Engineer: The target is an alpha/beta hydrolase from Vibrio anguillarum: MSKDIVYKTIDGQDLKLNVYFPKASSAERPPLLIWIHGGAWKRGSKEAIETDNRRLLDSVLDQGYALAAVDYRLSGQASFPQPVIDINDAINFLHQRSDEYHFDAKQVVLMGRSAGGHLAGLIGTLNAHRELGFPFEPKYQVAAVV

The starting minibinder is: SDFLEELRDRGEAIYRDPDGRRRLRVERRRADGRPYYVATIRDRDGRIDPPGVIAARRHLPLARIWFEANQ

Analyst: Every structure here, and every verdict on whether binding rises, falls or holds, is computed rather than measured.

Engineer: The first round is P50Q+V53L. The binder's loop residue Pro50 rests against target Gly117 and His118, and Val53, in its fourth strand, forms a backbone hydrogen bond with target Val145. Can this variant out-bind the starting design?

Analyst: No, it is predicted to fall short. Leu53 keeps the backbone bond, and Gln50 hydrogen-bonds to target His118. Those polar contacts may not repay the loss of proline's packing and rigidity, though either mutation could be responsible. The start remains the incumbent.

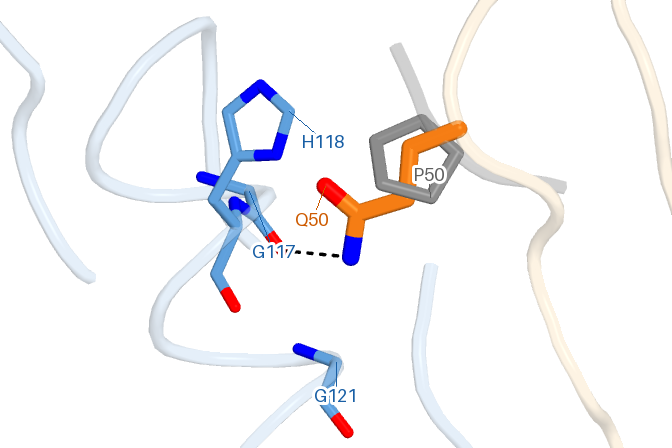
P50Q is shown near target Gly117, His118 and Gly121, with the old side chain gray, the new one orange and target residues blue. The close-ups each come from a single predicted structure, whose polar contacts are dashed; the text goes by what most predictions agree on, which may be fewer bonds.

Engineer: Next is V53T+I54Q. Beside Val53, the binder's Ile54 lies against target Ala144 and Val146. What does the pair do to the strength of the complex?

Analyst: It weakens it greatly in the prediction, leaving no reliable binding pose. Both mutations make the strand more polar, which probably suits this nonpolar stretch of target poorly.

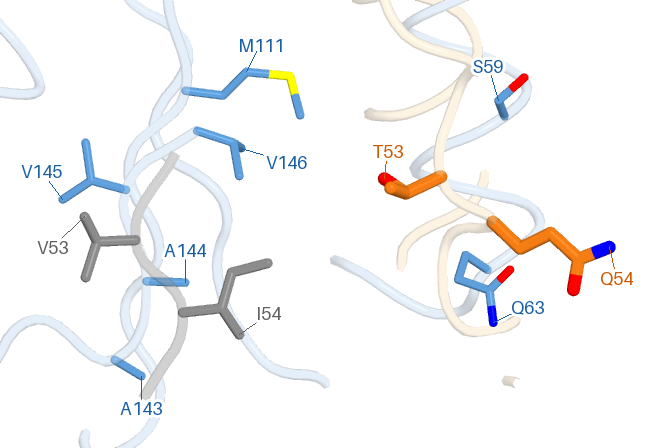
V53T+I54Q is overlaid on the incumbent's pose, near target Ala144, Val145 and Val146.

Engineer: Now I48V+P61L+W66R. The binder's loop residue Ile48 touches target Arg113. In its second helix, Pro61 grazes target Gln63, and Trp66 meets target Met111 and Val146. Do these mutations reduce affinity?

Analyst: Yes, predicted affinity drops sharply, and the binder cannot be placed with confidence. Arginine's charge against a hydrophobic patch is a plausible cause, but it is not tested alone.

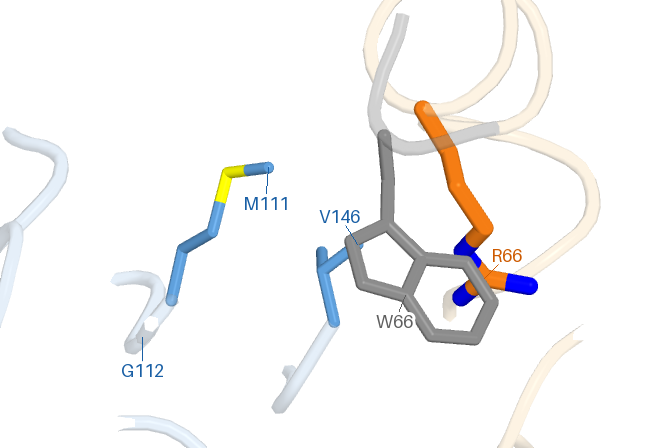
W66R is shown with target Met111, Gly112 and Val146.

Engineer: I54W+R58T changes the binder's Ile54, on target Ala144 and Val146, and its helix residue Arg58, which only brushes target Tyr65 and Gln107. Is binding stronger or weaker?

Analyst: Much weaker, as modelled, with no dependable pose. Tryptophan is hydrophobic but may be too bulky to let the strands pair. Losing Arg58 could also matter.

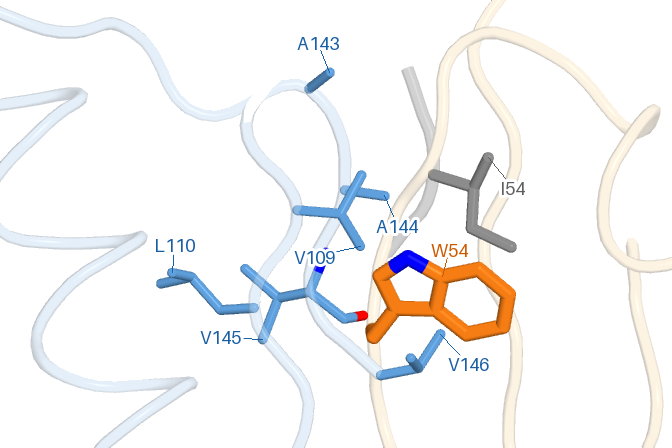
I54W is overlaid on the incumbent's pose, near target Val109, Ala144 and Val146.

Engineer: Consider P50S+A55P. Binder Pro50 sits on target Gly117 and His118, while Ala55, in the loop after the strand, shares a backbone hydrogen bond with target Ala143. Worth it?

Analyst: Probably not; binding is predicted to fall steeply, and no clear pose emerges. Proline lacks an amide hydrogen and restricts the backbone, so it may disrupt the pairing, while serine may loosen the earlier loop.

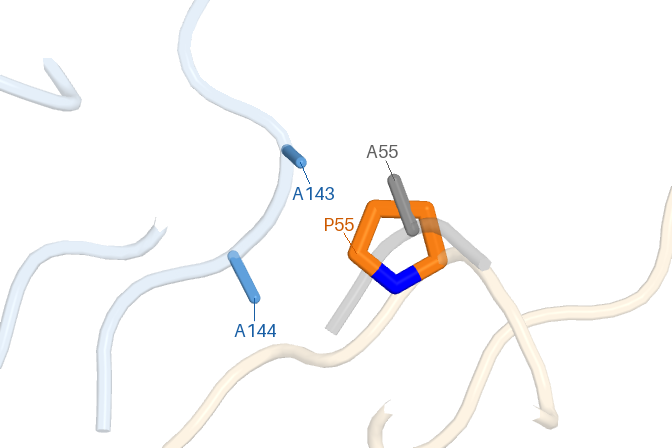
A55P is shown beside target Ala143 and Ala144.

Engineer: R58N+L62F+I65M alters the binder's second helix. Arg58 is peripheral, Leu62 nestles against target Leu33, Tyr65 and Val109, and Ile65 meets target Ser59 and Gln63. Can this variant out-bind the incumbent?

Analyst: No, it is predicted to fall far short, with no trustworthy placement. Phenylalanine's rigid ring might crowd a site that fits leucine, although the three effects cannot be separated.

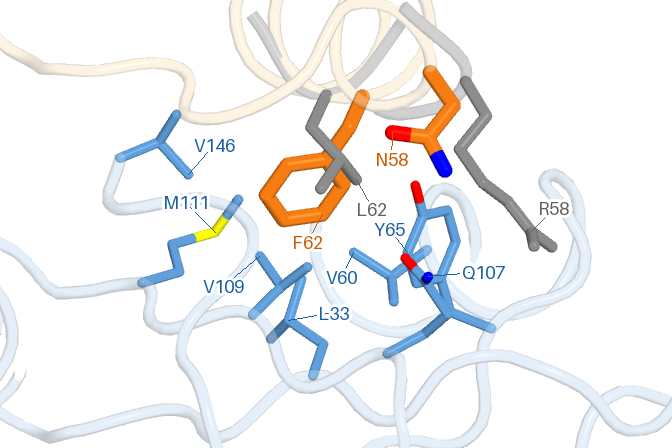
L62F and R58N are overlaid on the incumbent's pose, near target Leu33, Tyr65, Gln107 and Val109.

Engineer: Then G52S+A55K. The binder's strand residue Gly52 skims target Val145 and Val146, and Ala55 has its backbone bond to target Ala143. What happens to the strength of the complex?

Analyst: It is predicted to rise, making this variant the incumbent. Ser52 now packs against target Val146, and Lys55 keeps the backbone bond while also leaning on target Ala143. Elsewhere, binder Trp66 gains contact with target Arg113, and binder Ile54 loses target Val146. Extra packing at both ends of the strand may explain the gain, but neither mutation can claim it alone.

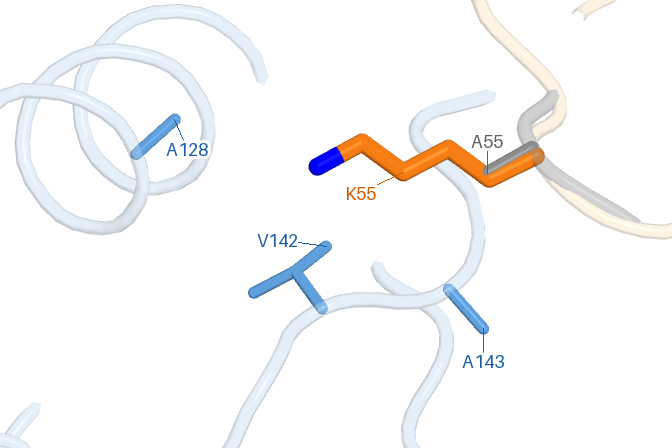
A55K is shown with target Ala128, Val142 and Ala143.

Engineer: This round is V53I alone. Binder Val53 holds target Val145 through the backbone. Does the mutation reduce affinity?

Analyst: No, predicted affinity seems steady, so the incumbent stays. Ile53 makes the same bond. Both residues are nonpolar, beta-branched and comfortable in strands, so the extra carbon probably changes little.

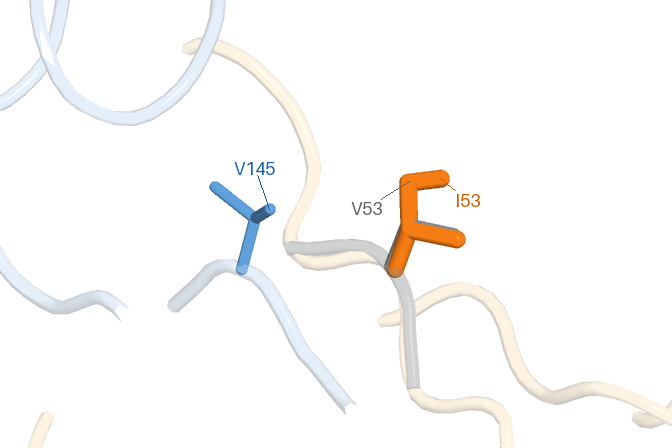
V53I is shown beside target Val145.

Engineer: Now W66V. In the incumbent, Trp66 spreads across target Leu56, Met111, Gly112, Arg113 and Val146. Which word fits the variant's binding, stronger or weaker?

Analyst: Stronger, by prediction, and W66V is carried forward. Val66 retains only target Met111 and Val146. Binder Arg58 also loses target Gln107, and binder His59 loses target Pro31 and a hydrogen bond to Gln107. The contacts don't explain the gain; perhaps a compact hydrophobic side chain fits with less strain.

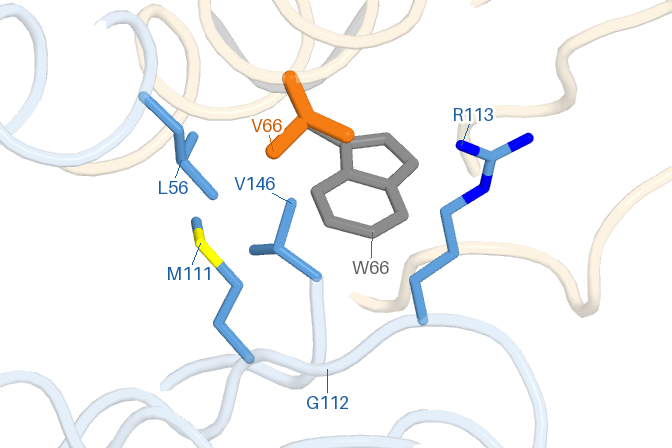
W66V is shown among target Leu56, Met111, Gly112, Arg113 and Val146.

Engineer: How about K55R+E68D? Binder Lys55 bonds to and rests on target Ala143, and the helix residue Glu68 scarcely reaches the target's Arg55. Worth making?

Analyst: Probably not; a large loss of binding is expected, and the pose becomes uncertain. Both charges are preserved, so the cause is unclear. Arginine's broader tip may fit poorly, or aspartate may destabilize the helix.

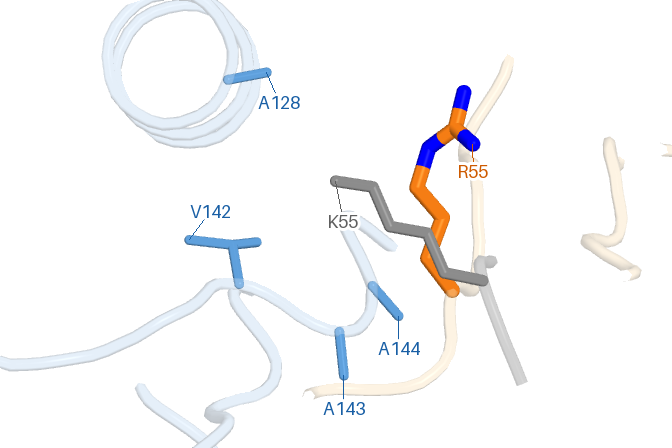
K55R is overlaid on the incumbent's pose, near target Ala128, Val142 and Ala143.

Engineer: Next is N70D. Asn70, near the end of the binder's second helix, lies against target Arg113. Can this variant out-bind the incumbent?

Analyst: No, its computed binding is far poorer, with no convincing pose. One might expect a salt bridge to that arginine, but nothing supports one here. A negative charge at a helix's C-terminal end opposes the helix dipole and is costly to strip of water, either of which might contribute.

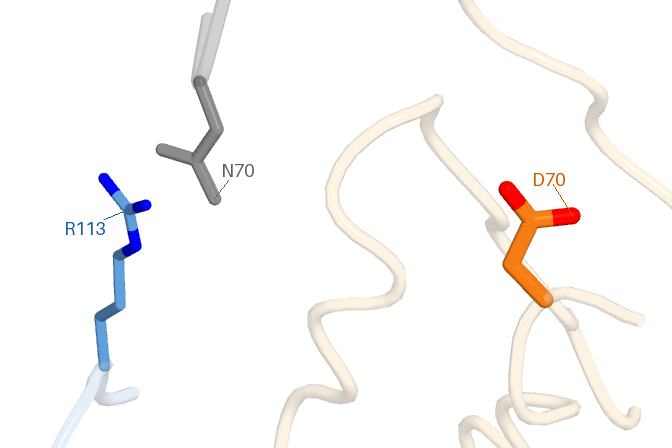
N70D is overlaid on the incumbent's pose, beside target Arg113.

Engineer: Take R21V+D49K+V53I. In the binder's loops, Arg21 has no lasting target contact, and Asp49, initially salt-bridged to target Arg113, now only grazes it. Val53 pairs with target Val145. What do these do to the strength of the complex?

Analyst: They strengthen it in the prediction, and all three enter the incumbent. Neither Val21 nor Lys49 holds a steady contact, and Ile53 keeps the backbone bond. Binder Pro61 settles against target Gln63, while binder Asn70 leaves target Arg113. Since V53I alone is neutral in an earlier design, the loop mutations may help indirectly, but the contacts give no clear explanation.

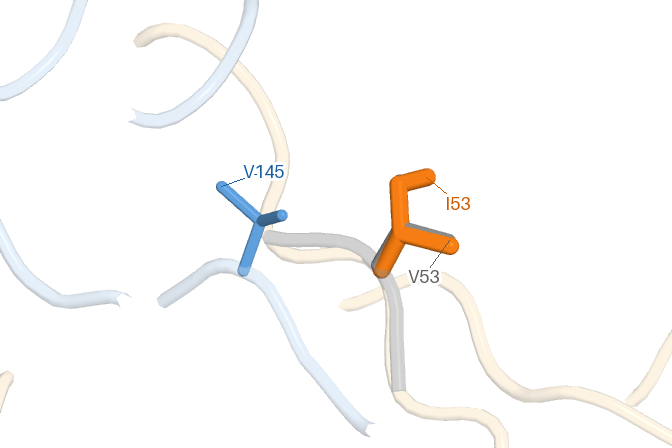
V53I is shown next to target Val145.

Engineer: Now I53T+R58Y. Binder Ile53 pairs with target Val145, and Arg58 lightly touches target Pro31 and Tyr65. Does this reduce affinity?

Analyst: Yes, modelled affinity falls a long way, with no reliable pose. Both variants carrying Thr53 fare badly, suggesting that beta-branching is not enough and nonpolar character matters. Neither isolates threonine, however.

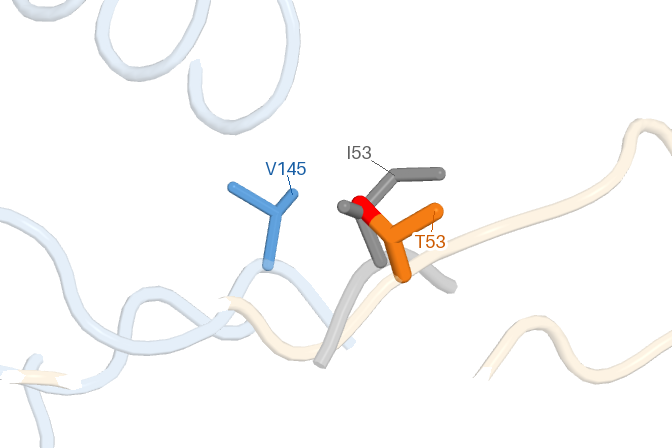
I53T is overlaid on the incumbent's pose, beside target Val145.

Engineer: In S52R+K55E+L62D, the binder's Ser52 starts on target Val146, Lys55 on target Ala143, and Leu62 on target Leu33, Tyr65 and Val109. Stronger or weaker?

Analyst: Far weaker, the prediction says, and the binder finds no definite position. Burying aspartate in leucine's hydrophobic site is probably costly. The bulk at 52 and charge reversal at 55 may add to that.

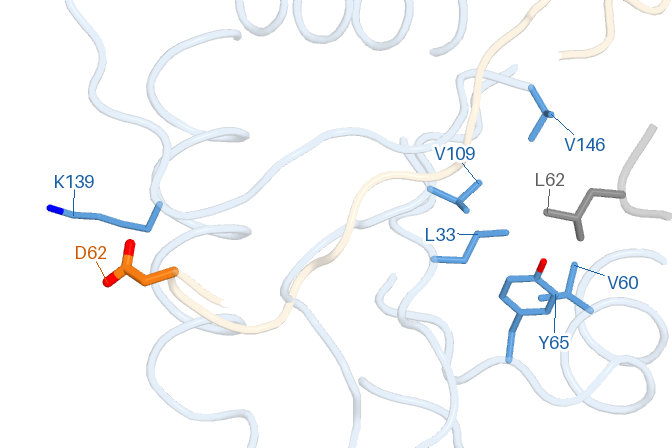
L62D is overlaid on the incumbent's pose, among target Leu33, Val60, Tyr65 and Val109.

Engineer: What about H59Y+P61L+L62K, in the binder's second helix? His59 hydrogen-bonds to target Tyr65 and packs against it and Val109. Pro61 meets target Gln63, and Leu62 sits on target Leu33, Tyr65 and Val109. Worth it?

Analyst: Probably not; binding is predicted to drop heavily, without a credible pose. Lysine brings charge to the hydrophobic site, and tyrosine may be too long to preserve histidine's hydrogen bond. Each mutation's share is unknown.

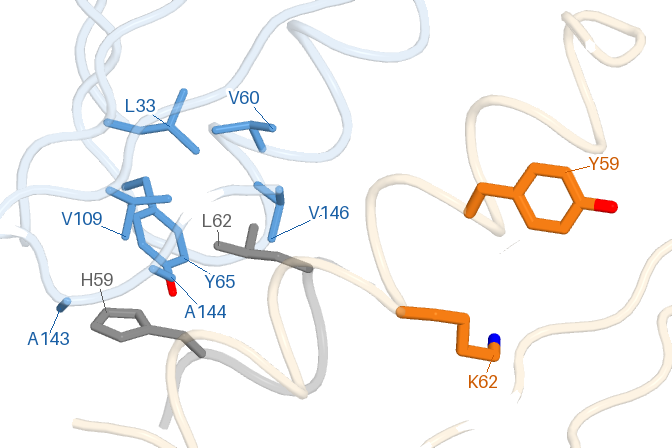
H59Y and L62K are overlaid on the incumbent's pose, near target Leu33, Tyr65 and Val109.

Engineer: Then D9R+S52A. Asp9, in the binder's first helix, makes no persistent target contact, and Ser52 touches target Val146. Can this variant out-bind the incumbent?

Analyst: No, it ties in the prediction, and neither mutation is kept. Arg9 makes no steady contact either, and Ala52 still touches target Val146, which suggests that serine's hydroxyl is dispensable.

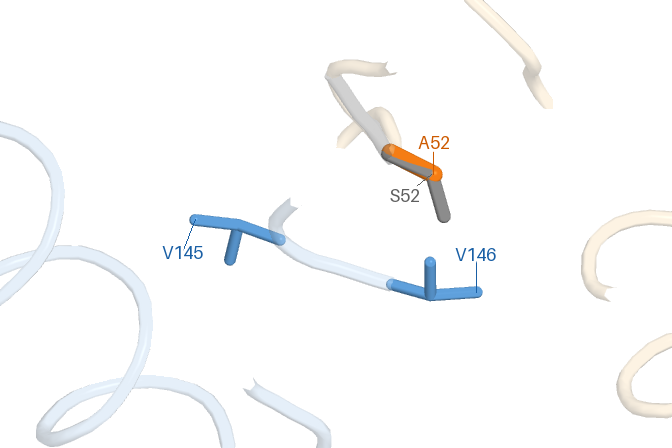
S52A is shown with target Val145 and Val146.

Engineer: Next is S52L+I54Y. On the binder's strand, Ser52 meets target Val146, and Ile54 lies against target Ala144 and Val146. What does this do to the strength of the complex?

Analyst: It is computed to weaken it severely, leaving no secure pose, so the incumbent stands. Two larger side chains on the same face of the strand may keep it from approaching the target's backbone.

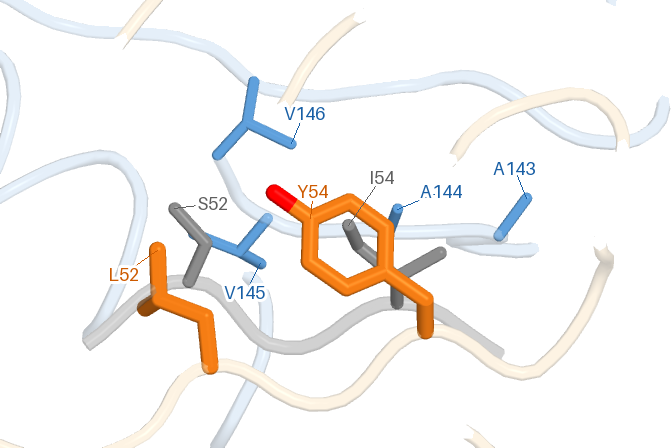
I54Y and S52L are shown with target Ala143, Ala144, Val145 and Val146.

Engineer: Which design comes out best overall?

Analyst: The one carrying R21V+D49K+G52S+V53I+A55K+W66V. It is predicted to bind far better than the start, with a confidently modelled interface. Its sequence is: SDFLEELRDRGEAIYRDPDGVRRLRVERRRADGRPYYVATIRDRDGRIKPPSIIKARRHLPLARIVFEANQ

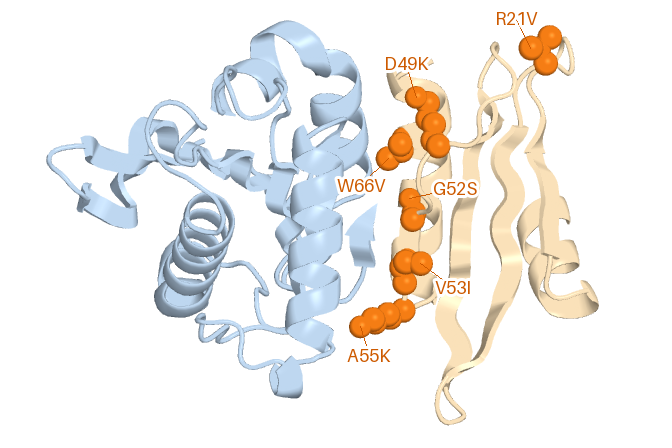
The whole final complex is shown with the target pale blue, the binder pale orange and side chains that differ from the start as orange spheres.

Engineer: So what does this target want from a binder?

Analyst: The predictions favor a paired strand beside a largely hydrophobic helix face. Binder positions 53 and 55 supply backbone hydrogen bonds to target Val145 and Ala143. The preferred side chains are a small serine or alanine at 52, valine or isoleucine at 53, isoleucine at 54 against target Ala144 and Val146, and lysine at 55.

On the binder's helix, they favor His59 bonding to target Tyr65, Leu62 against target Leu33, Tyr65 and Val109, and a compact valine at 66 against target Met111 and Val146. Binder Pro61, Ile65 and Ala69 complete the face along target Gln63, Ser59 and Leu56.

They disfavor aspartate at binder position 70. They also count against bulk at 52, threonine at 53, aromatic or polar residues at 54, proline, arginine or glutamate at 55, phenylalanine at 62, and charge at 62 or 66, though those warnings all rest on combined mutations.